The starting design was a 64-residue helical minibinder, modelled against a Transposase IS200-like domain-containing protein from Bacillaceae. All structures and binding changes here are computational predictions, not laboratory observations.

Target sequence: MVRTPRNWSPGTTYHVTARGNRKQDLFHDDEDRKKYLMYLQETKDKYPFTIHAYCLMSNHIHLLIETHDVPLEKIIRTLHTRYAVYFNKKYDYVGHVFQGRYGSTKIDTPSYFIKVSRYIHHNPVEAKLTLHPETYPWSSYPFYIHSIDNPLLSKERTLNYFPTPQISRYKEYVEKEPQTEGLNTTTIKK

Starting binder: SYEEDYKRFKELVEKHKHLQNGPPGFYAYLLLKKLEKLRKKGKEPSERERSLMRNFIKYLESKE

This is the structural model for those sequences.
């Protein structure tokens, strides 16, 4: 059972997706994933926003981002431009690393927030990259389940939707079979 | 003190560089890099950053 949280005044929250051009990998090795996360931290240091979840798949990414006074587009452009420059230099690649614009879906309800959180964290299992979501090292999920901290991640909003013991309840929610609902992954229309 | 914790943290991160290829060691490394940047600017870490550092110290010591 999911506990309804108290009213709060967060900034606008989004499920962000982005894919590699022509279904190519965004990350060829773990150094690439580390670089993306380093740029994510640098972008977070420059612009105030909050990361509730992330997952770095091979050919696409998911972020659950709460914005404040800086628009989502500026955050993602800064981050993805830095990553694209790195990628193109490392692999002598010419062209766009990301396919088109990122997708985004506004998160308007607690129910949708936790569904997106679950979707992001279970995605490596759905993609058959791992049998158990807590073992995929390039998502935020292990940090929710274990006591190891992550300077990029804010866990409180997600966990506060669940009654005590919050971590166990969240784990049950994420790992309860099956993940049956698709989520909107629409491109932001300008 | 923060200075004692920072010196210990830096020592542990460098001693356990083999853990930096994946989480959670990589995230300890990210925090160290942020703390180095703050120190260059003469700035103090936040309460959250101090707490994260102490937790990573405990984690890294558990791997010895």
């Amino acid at each position: 059972m999911v506990r309804t949280p108290r009213n709060w005044s967060p900034g606008t929250t989004y499920h962000v997706t982005a894919r590699g051009n022509r279904k190519q990998d965004l990350f060829h090795d773990d150094e690439d994933r580390k670089k993306y996360l380093m740029y994510l931290q640098e972008t977070k240091d420059k612009y105030p926003f909050t990361i509730h979840a992330y997952c770095l798949m091979s050919n696409h990414i998911h972020l659950l981002i709460e914005t404040h006074d800086v628009p989502l587009e500026k955050i993602i452009r800064t981050l993805h431009t830095r990553y694209a420059v790195y990628f193109n230099k490392k692999y002598d690649y010419v062209g766009h690393v990301f396919q088109g614009r990122y997708g985004s879906t506004k998160i308007d309800t607690p129910s949708y927030f936790i569904k997106v959180s679950r979707y992001i964290h279970h995605n490596p299992v759905e993609a058959k990259l791992t049998l158990h979501p807590e073992t995929y090292p390039w998502s935020s999920y292990p940090f929710y389940i274990h006591s190891i901290d992550n300077p990029l991640l804010s866990k409180e909003r997600t966990l506060n939707y669940f009654p005590t013991p919050q971590i166990s309840r969240y784990k049950e929610y994420v790992e309860k079979e099956p993940q049956t609902e698709g989520l909107n992954t629409t491109t932001i229309k300008k | 003190s923060y200075e004692e914790d920072y010196k210990r943290f830096k020592e542990l991160v460098e001693k356990h560089k083999h853990l930096q290829n994946g989480p959670p060691g990589f995230y300890a490394y990210l925090l160290l890099k942020k703390l180095e940047k703050l120190r260059k600017k003469g700035k103090e870490p936040s309460e959250r950053e101090r707490s994260l550092m102490r937790n990573f110290i405990k984690y890294l010591e558990s791997k010895e």

The binder sat mainly on its third and fourth helices. On helix 3, P23, P24 and Y27 covered a patch around target F143, while F26, L30 and K34 lay along a helical stretch from the target's own K34 to D45. On helix 4, R48, L52, N55 and F56 met the target loop spanning D149 to L153. Each trial made one mutation in the baseline, the best design so far.

## Trial 1: F26Q

For the F26Q variant, the predicted strength of binding shrank sharply. Binder F26 had rested against target K34, L37 and M38, and with glutamine there the model could not place the binder reliably. A polar amide probably made a poor substitute for the ring on this greasy surface.

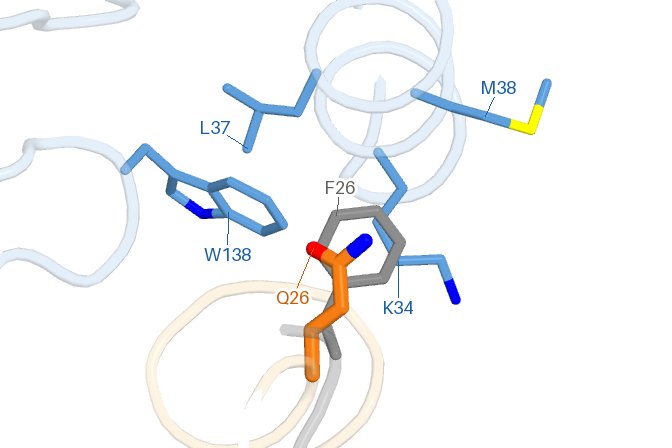
F26Q near target K34, L37, M38 and W138, with the old side chain gray, the new one orange and target residues blue. The close-ups each come from a single predicted structure, whose polar contacts are dashed; the description keeps to bonds found in a majority of the models.

## Trial 2: L30Q

Next to the baseline, the L30Q variant was predicted to bind far worse. Binder L30 had touched target M38 and L152, with a backbone hydrogen bond to Q41. The variant had no dependable docking position. Since glutamine keeps the same backbone, lost nonpolar packing was the likelier cause.

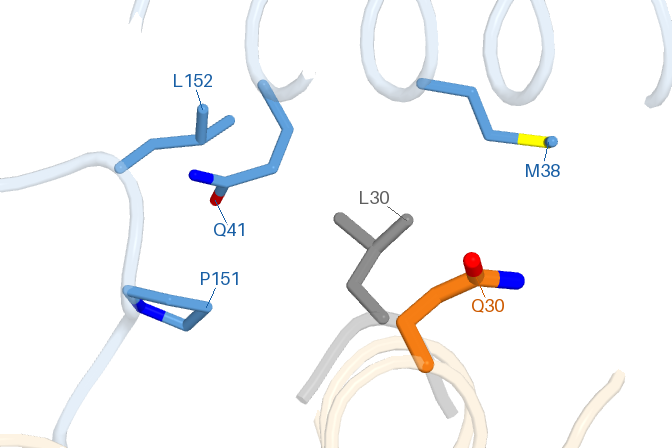
L30Q with target M38, Q41, P151 and L152.

## Trial 3: N55T

With N55T, the computed affinity declined. On helix 4, N55 had leaned on target D149 and hydrogen-bonded to it. Threonine left the binding geometry uncertain, perhaps because its shorter, branched side chain could not reach the carboxylate as the amide had.

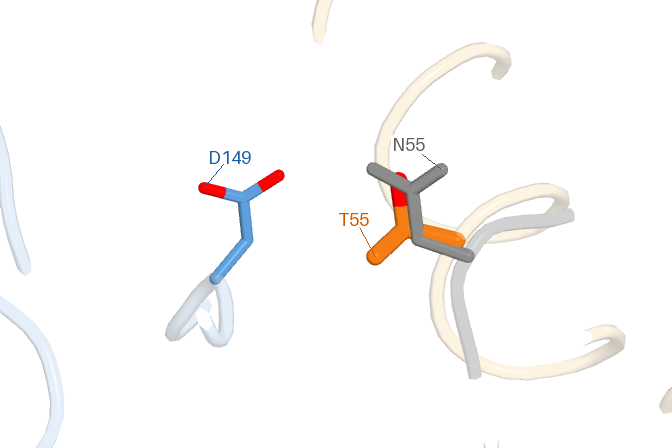
N55T beside target D149.

## Trial 4: F26M

F26M strongly destabilized the modelled complex. No convincing arrangement replaced the ring's contacts with target K34, L37 and M38. Methionine is nonpolar but flexible, suggesting that this position needed phenylalanine's flat shape as well as its greasiness.

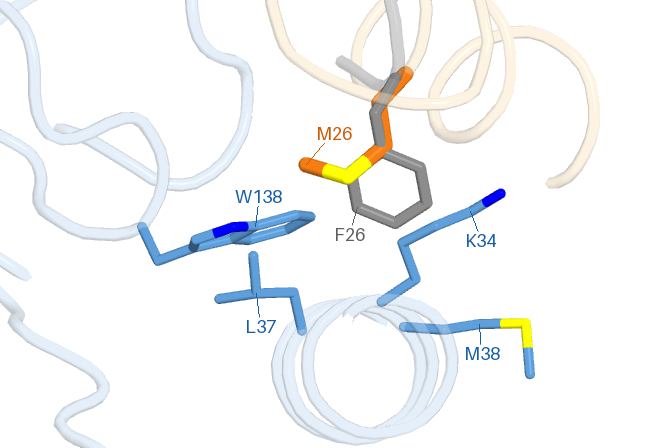
F26M with target K34, L37, M38 and W138.

## Trial 5: Y27W

The predicted interaction between the target and the Y27W variant suffered. Binder Y27 had nestled among target L37, F143, N150, P151 and L152, hydrogen-bonding to Y54. With tryptophan, the binder's placement became doubtful, possibly because the double ring was too bulky for that space.

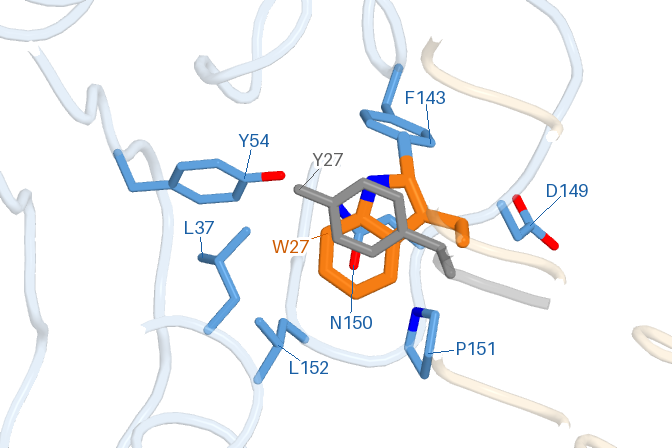
Y27W among target L37, Y54, F143 and D149 to L152.

## Trial 6: F26Y

For the F26Y variant, computed binding strength fell steeply. Tyrosine only adds a hydroxyl to the ring that lay against target K34, L37 and M38, yet the model no longer settled on a complex. That polar tip may have been costly to bury or hard to fit.

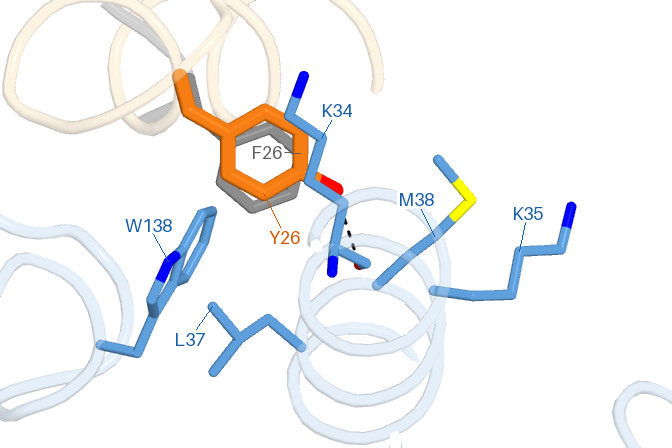
F26Y with target K34, K35, L37, M38 and W138.

## Trial 7: F26L

Compared with the baseline, still the starting design, F26L was expected to bind far worse. Leucine gave no trustworthy binding mode. Although hydrophobic, its short, branched side chain probably could not cover target K34, L37 and M38 as the flat ring had.

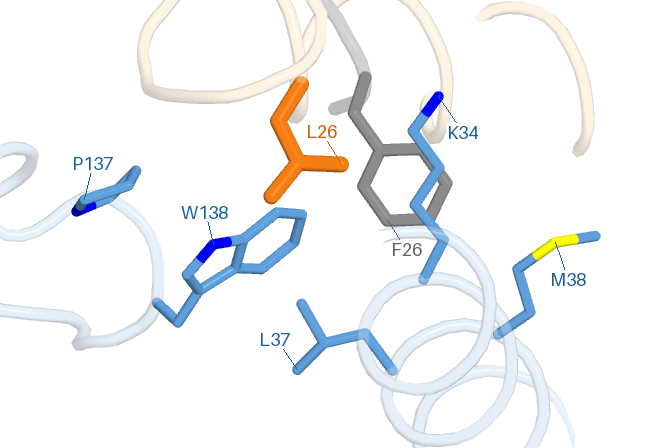
F26L with target K34, L37, M38, P137 and W138.

## Trial 8: Y27M

For the Y27M variant, predicted affinity improved greatly, and it became the baseline. Methionine kept tyrosine's packing against target F143, N150, P151 and L152, while giving up the L37 contact and the hydrogen bond to Y54. A slimmer, flexible, nonpolar chain may have fitted this pocket more comfortably than either aromatic residue, enough to outweigh a lost hydrogen bond.

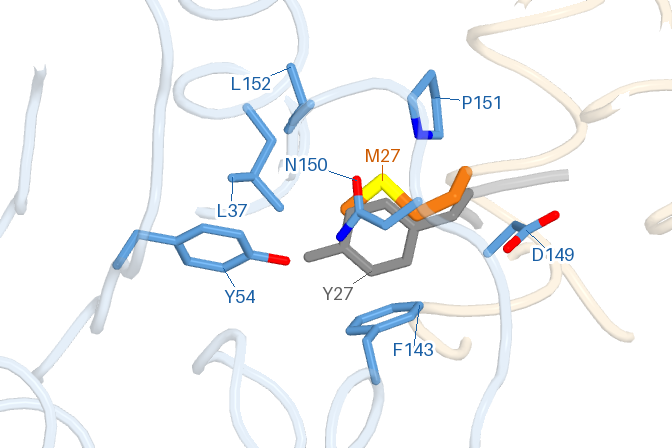
Y27M among target L37, Y54, F143 and D149 to L152.

## Trial 9: L30W

L30W severely destabilized the predicted complex. Like the baseline's leucine, tryptophan lay against target M38, but the binder shifted. Its P24 picked up target F143 and its F26 reached target W138, while its F56 lost target D149. The large ring seems to have forced a poorer overall fit despite the new contacts.

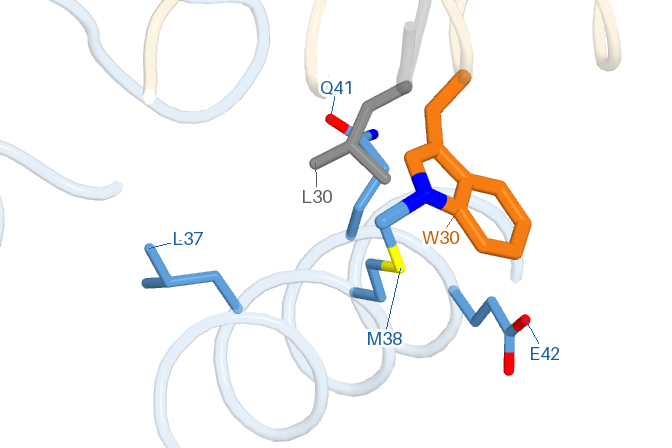
L30W with target L37, M38, Q41 and E42.

## Trial 10: G22Q

The modelled interaction benefited from G22Q, which joined Y27M in the baseline. Neither glycine nor glutamine made lasting contact with the target from this loop position just before helix 3, so contacts did not explain the gain. Replacing a flexible glycine might have steadied the backbone leading into binder P23 and P24.

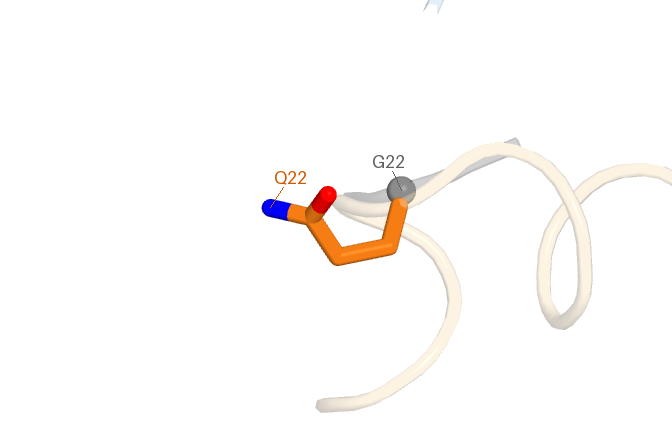
G22Q, with no target residue close enough to draw.

## Trial 11: N55E

With N55E, the expected strength of binding dropped sharply. Glutamate still touched target D149, but asparagine's hydrogen bond gave way to a close pairing of negative charges. Repulsion probably compounded the loss of a well-placed hydrogen bond donor.

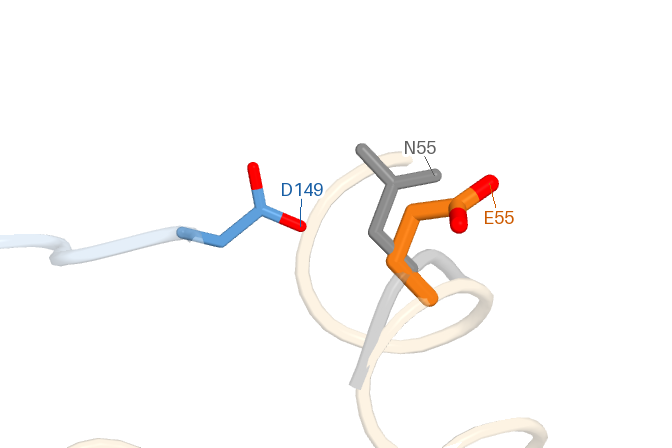
N55E beside target D149.

## Trial 12: K37A

Next to the baseline, the K37A variant bound far worse in the model. Binder K37, on helix 3, had formed a salt bridge with target E42, whereas alanine made no sustained contact. Losing a positive charge near this acidic part of the target was a plausible cause.

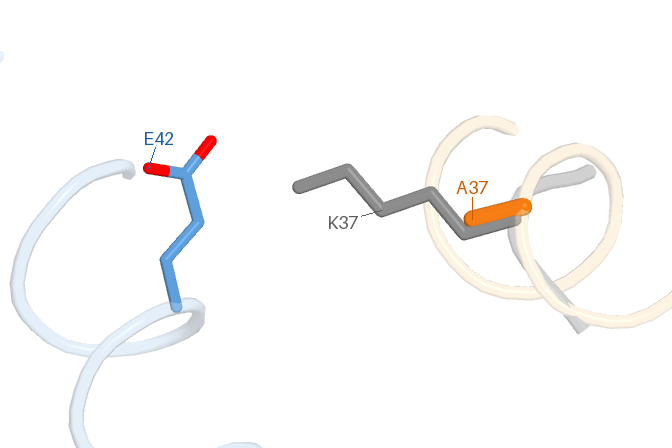
K37A beside target E42.

## Trial 13: Y6F

For the Y6F variant, computed affinity held steady, and the baseline kept its tyrosine. Neither ring consistently engaged the target from helix 1, so removing the hydroxyl presumably mattered little to the interface.

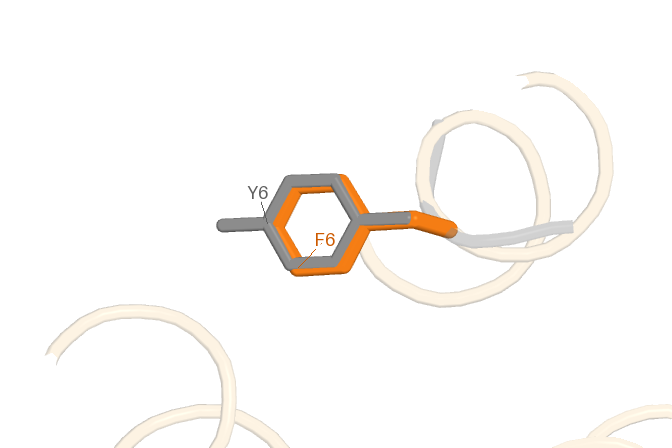
Y6F, with no target residue near enough to show.

## Trial 14: L31V

L31V stabilized the predicted complex and was carried forward. On helix 3, leucine had only grazed target P151, whereas the smaller valine sat against it, perhaps letting the target loop settle more snugly. Binder R48 also gained a hydrogen bond to the backbone of target N150.

Meanwhile, binder F56 lost target P151, and binder K37 lost its salt bridge to target E42. That particular bridge, then, may not fully explain the cost of K37A.

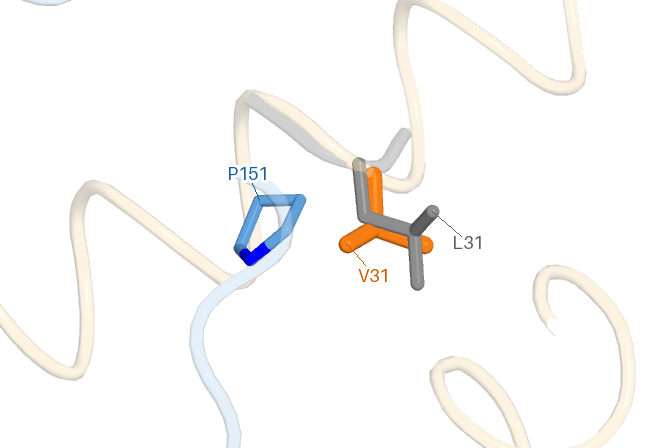
L31V beside target P151.

## Trial 15: K34E

The computed interaction between the target and the K34E variant suffered badly. Binder K34 had lain against target D45 and formed a salt bridge with it. After the charge reversal, the model found no reliable complex, probably because glutamate would face another acid.

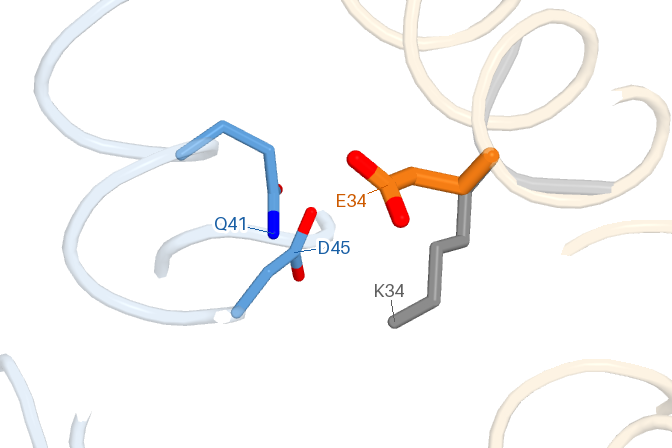
K34E laid onto the earlier design's pose, with target Q41 and D45.

## Trial 16: M27R

For the M27R variant, predicted binding strength shrank drastically. Binder M27 had been tucked against target F143, N150, P151 and L152, and arginine left the docking unresolved. Although also flexible, it is longer and charged, and was likely costly to bury in this largely nonpolar pocket.

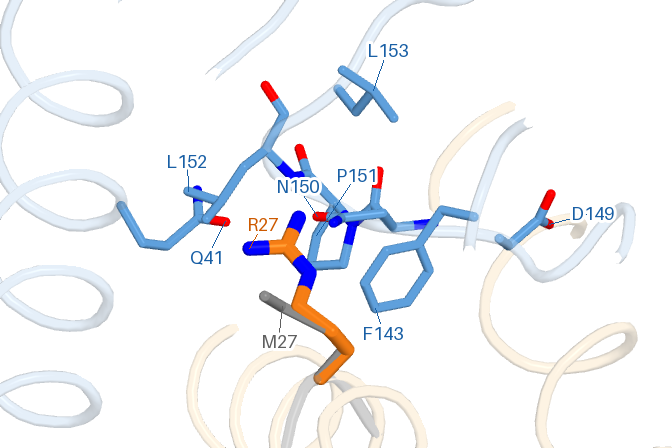
M27R laid onto the earlier design's pose, with target Q41, F143 and D149 to L153.

## Trial 17: Y59F

Compared with the baseline, Y59F was predicted to bind about equally well, and it was not kept. On helix 4, tyrosine had merely brushed target I148, and phenylalanine made no persistent contact. The hydroxyl apparently contributed little at this edge of the interface.

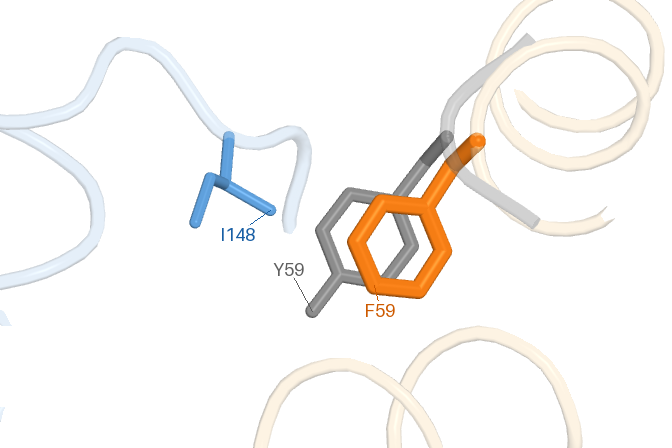
Y59F beside target I148.

## The resulting design

The best design of the series combined G22Q, Y27M and L31V. It was predicted to bind far better than the start, through a confidently modelled interface.

Final binder: SYEEDYKRFKELVEKHKHLQNQPPGFMAYLVLKKLEKLRKKGKEPSERERSLMRNFIKYLESKE

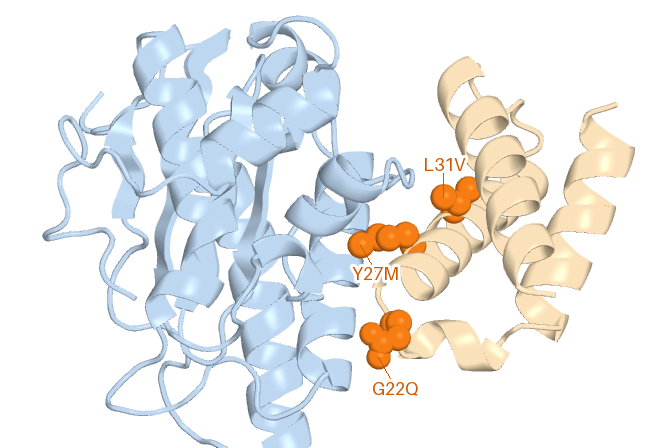
The whole final complex, with the target pale blue, the binder pale orange and side chains that differ from the start as orange spheres.

## What this target wants

The predictions favored a closely fitted, nonpolar face on binder helix 3. That meant phenylalanine at 26 against the target helix, leucine at 30 on target M38, methionine at 27 between target F143 and the N150 to L152 loop, and compact valine at 31 on target P151. Binder P23 and P24 extended this face, though neither was varied. Just before them, glutamine was preferred to glycine at 22.

Around that core, the model favored complementary polar groups: lysines at binder positions 34 and 37 near target D45 and E42, and asparagine at 55 hydrogen-bonding to target D149. Binder R48, L52 and F56 also held the target loop, but went untested.

The changes to avoid, by these predictions, were polar or charged replacements in the nonpolar core, tryptophan at 27 or 30, and acids facing target D45 or D149. Shortening binder K37 or N55 was also disfavored, as was every substitute tried for binder F26, however similar its chemistry.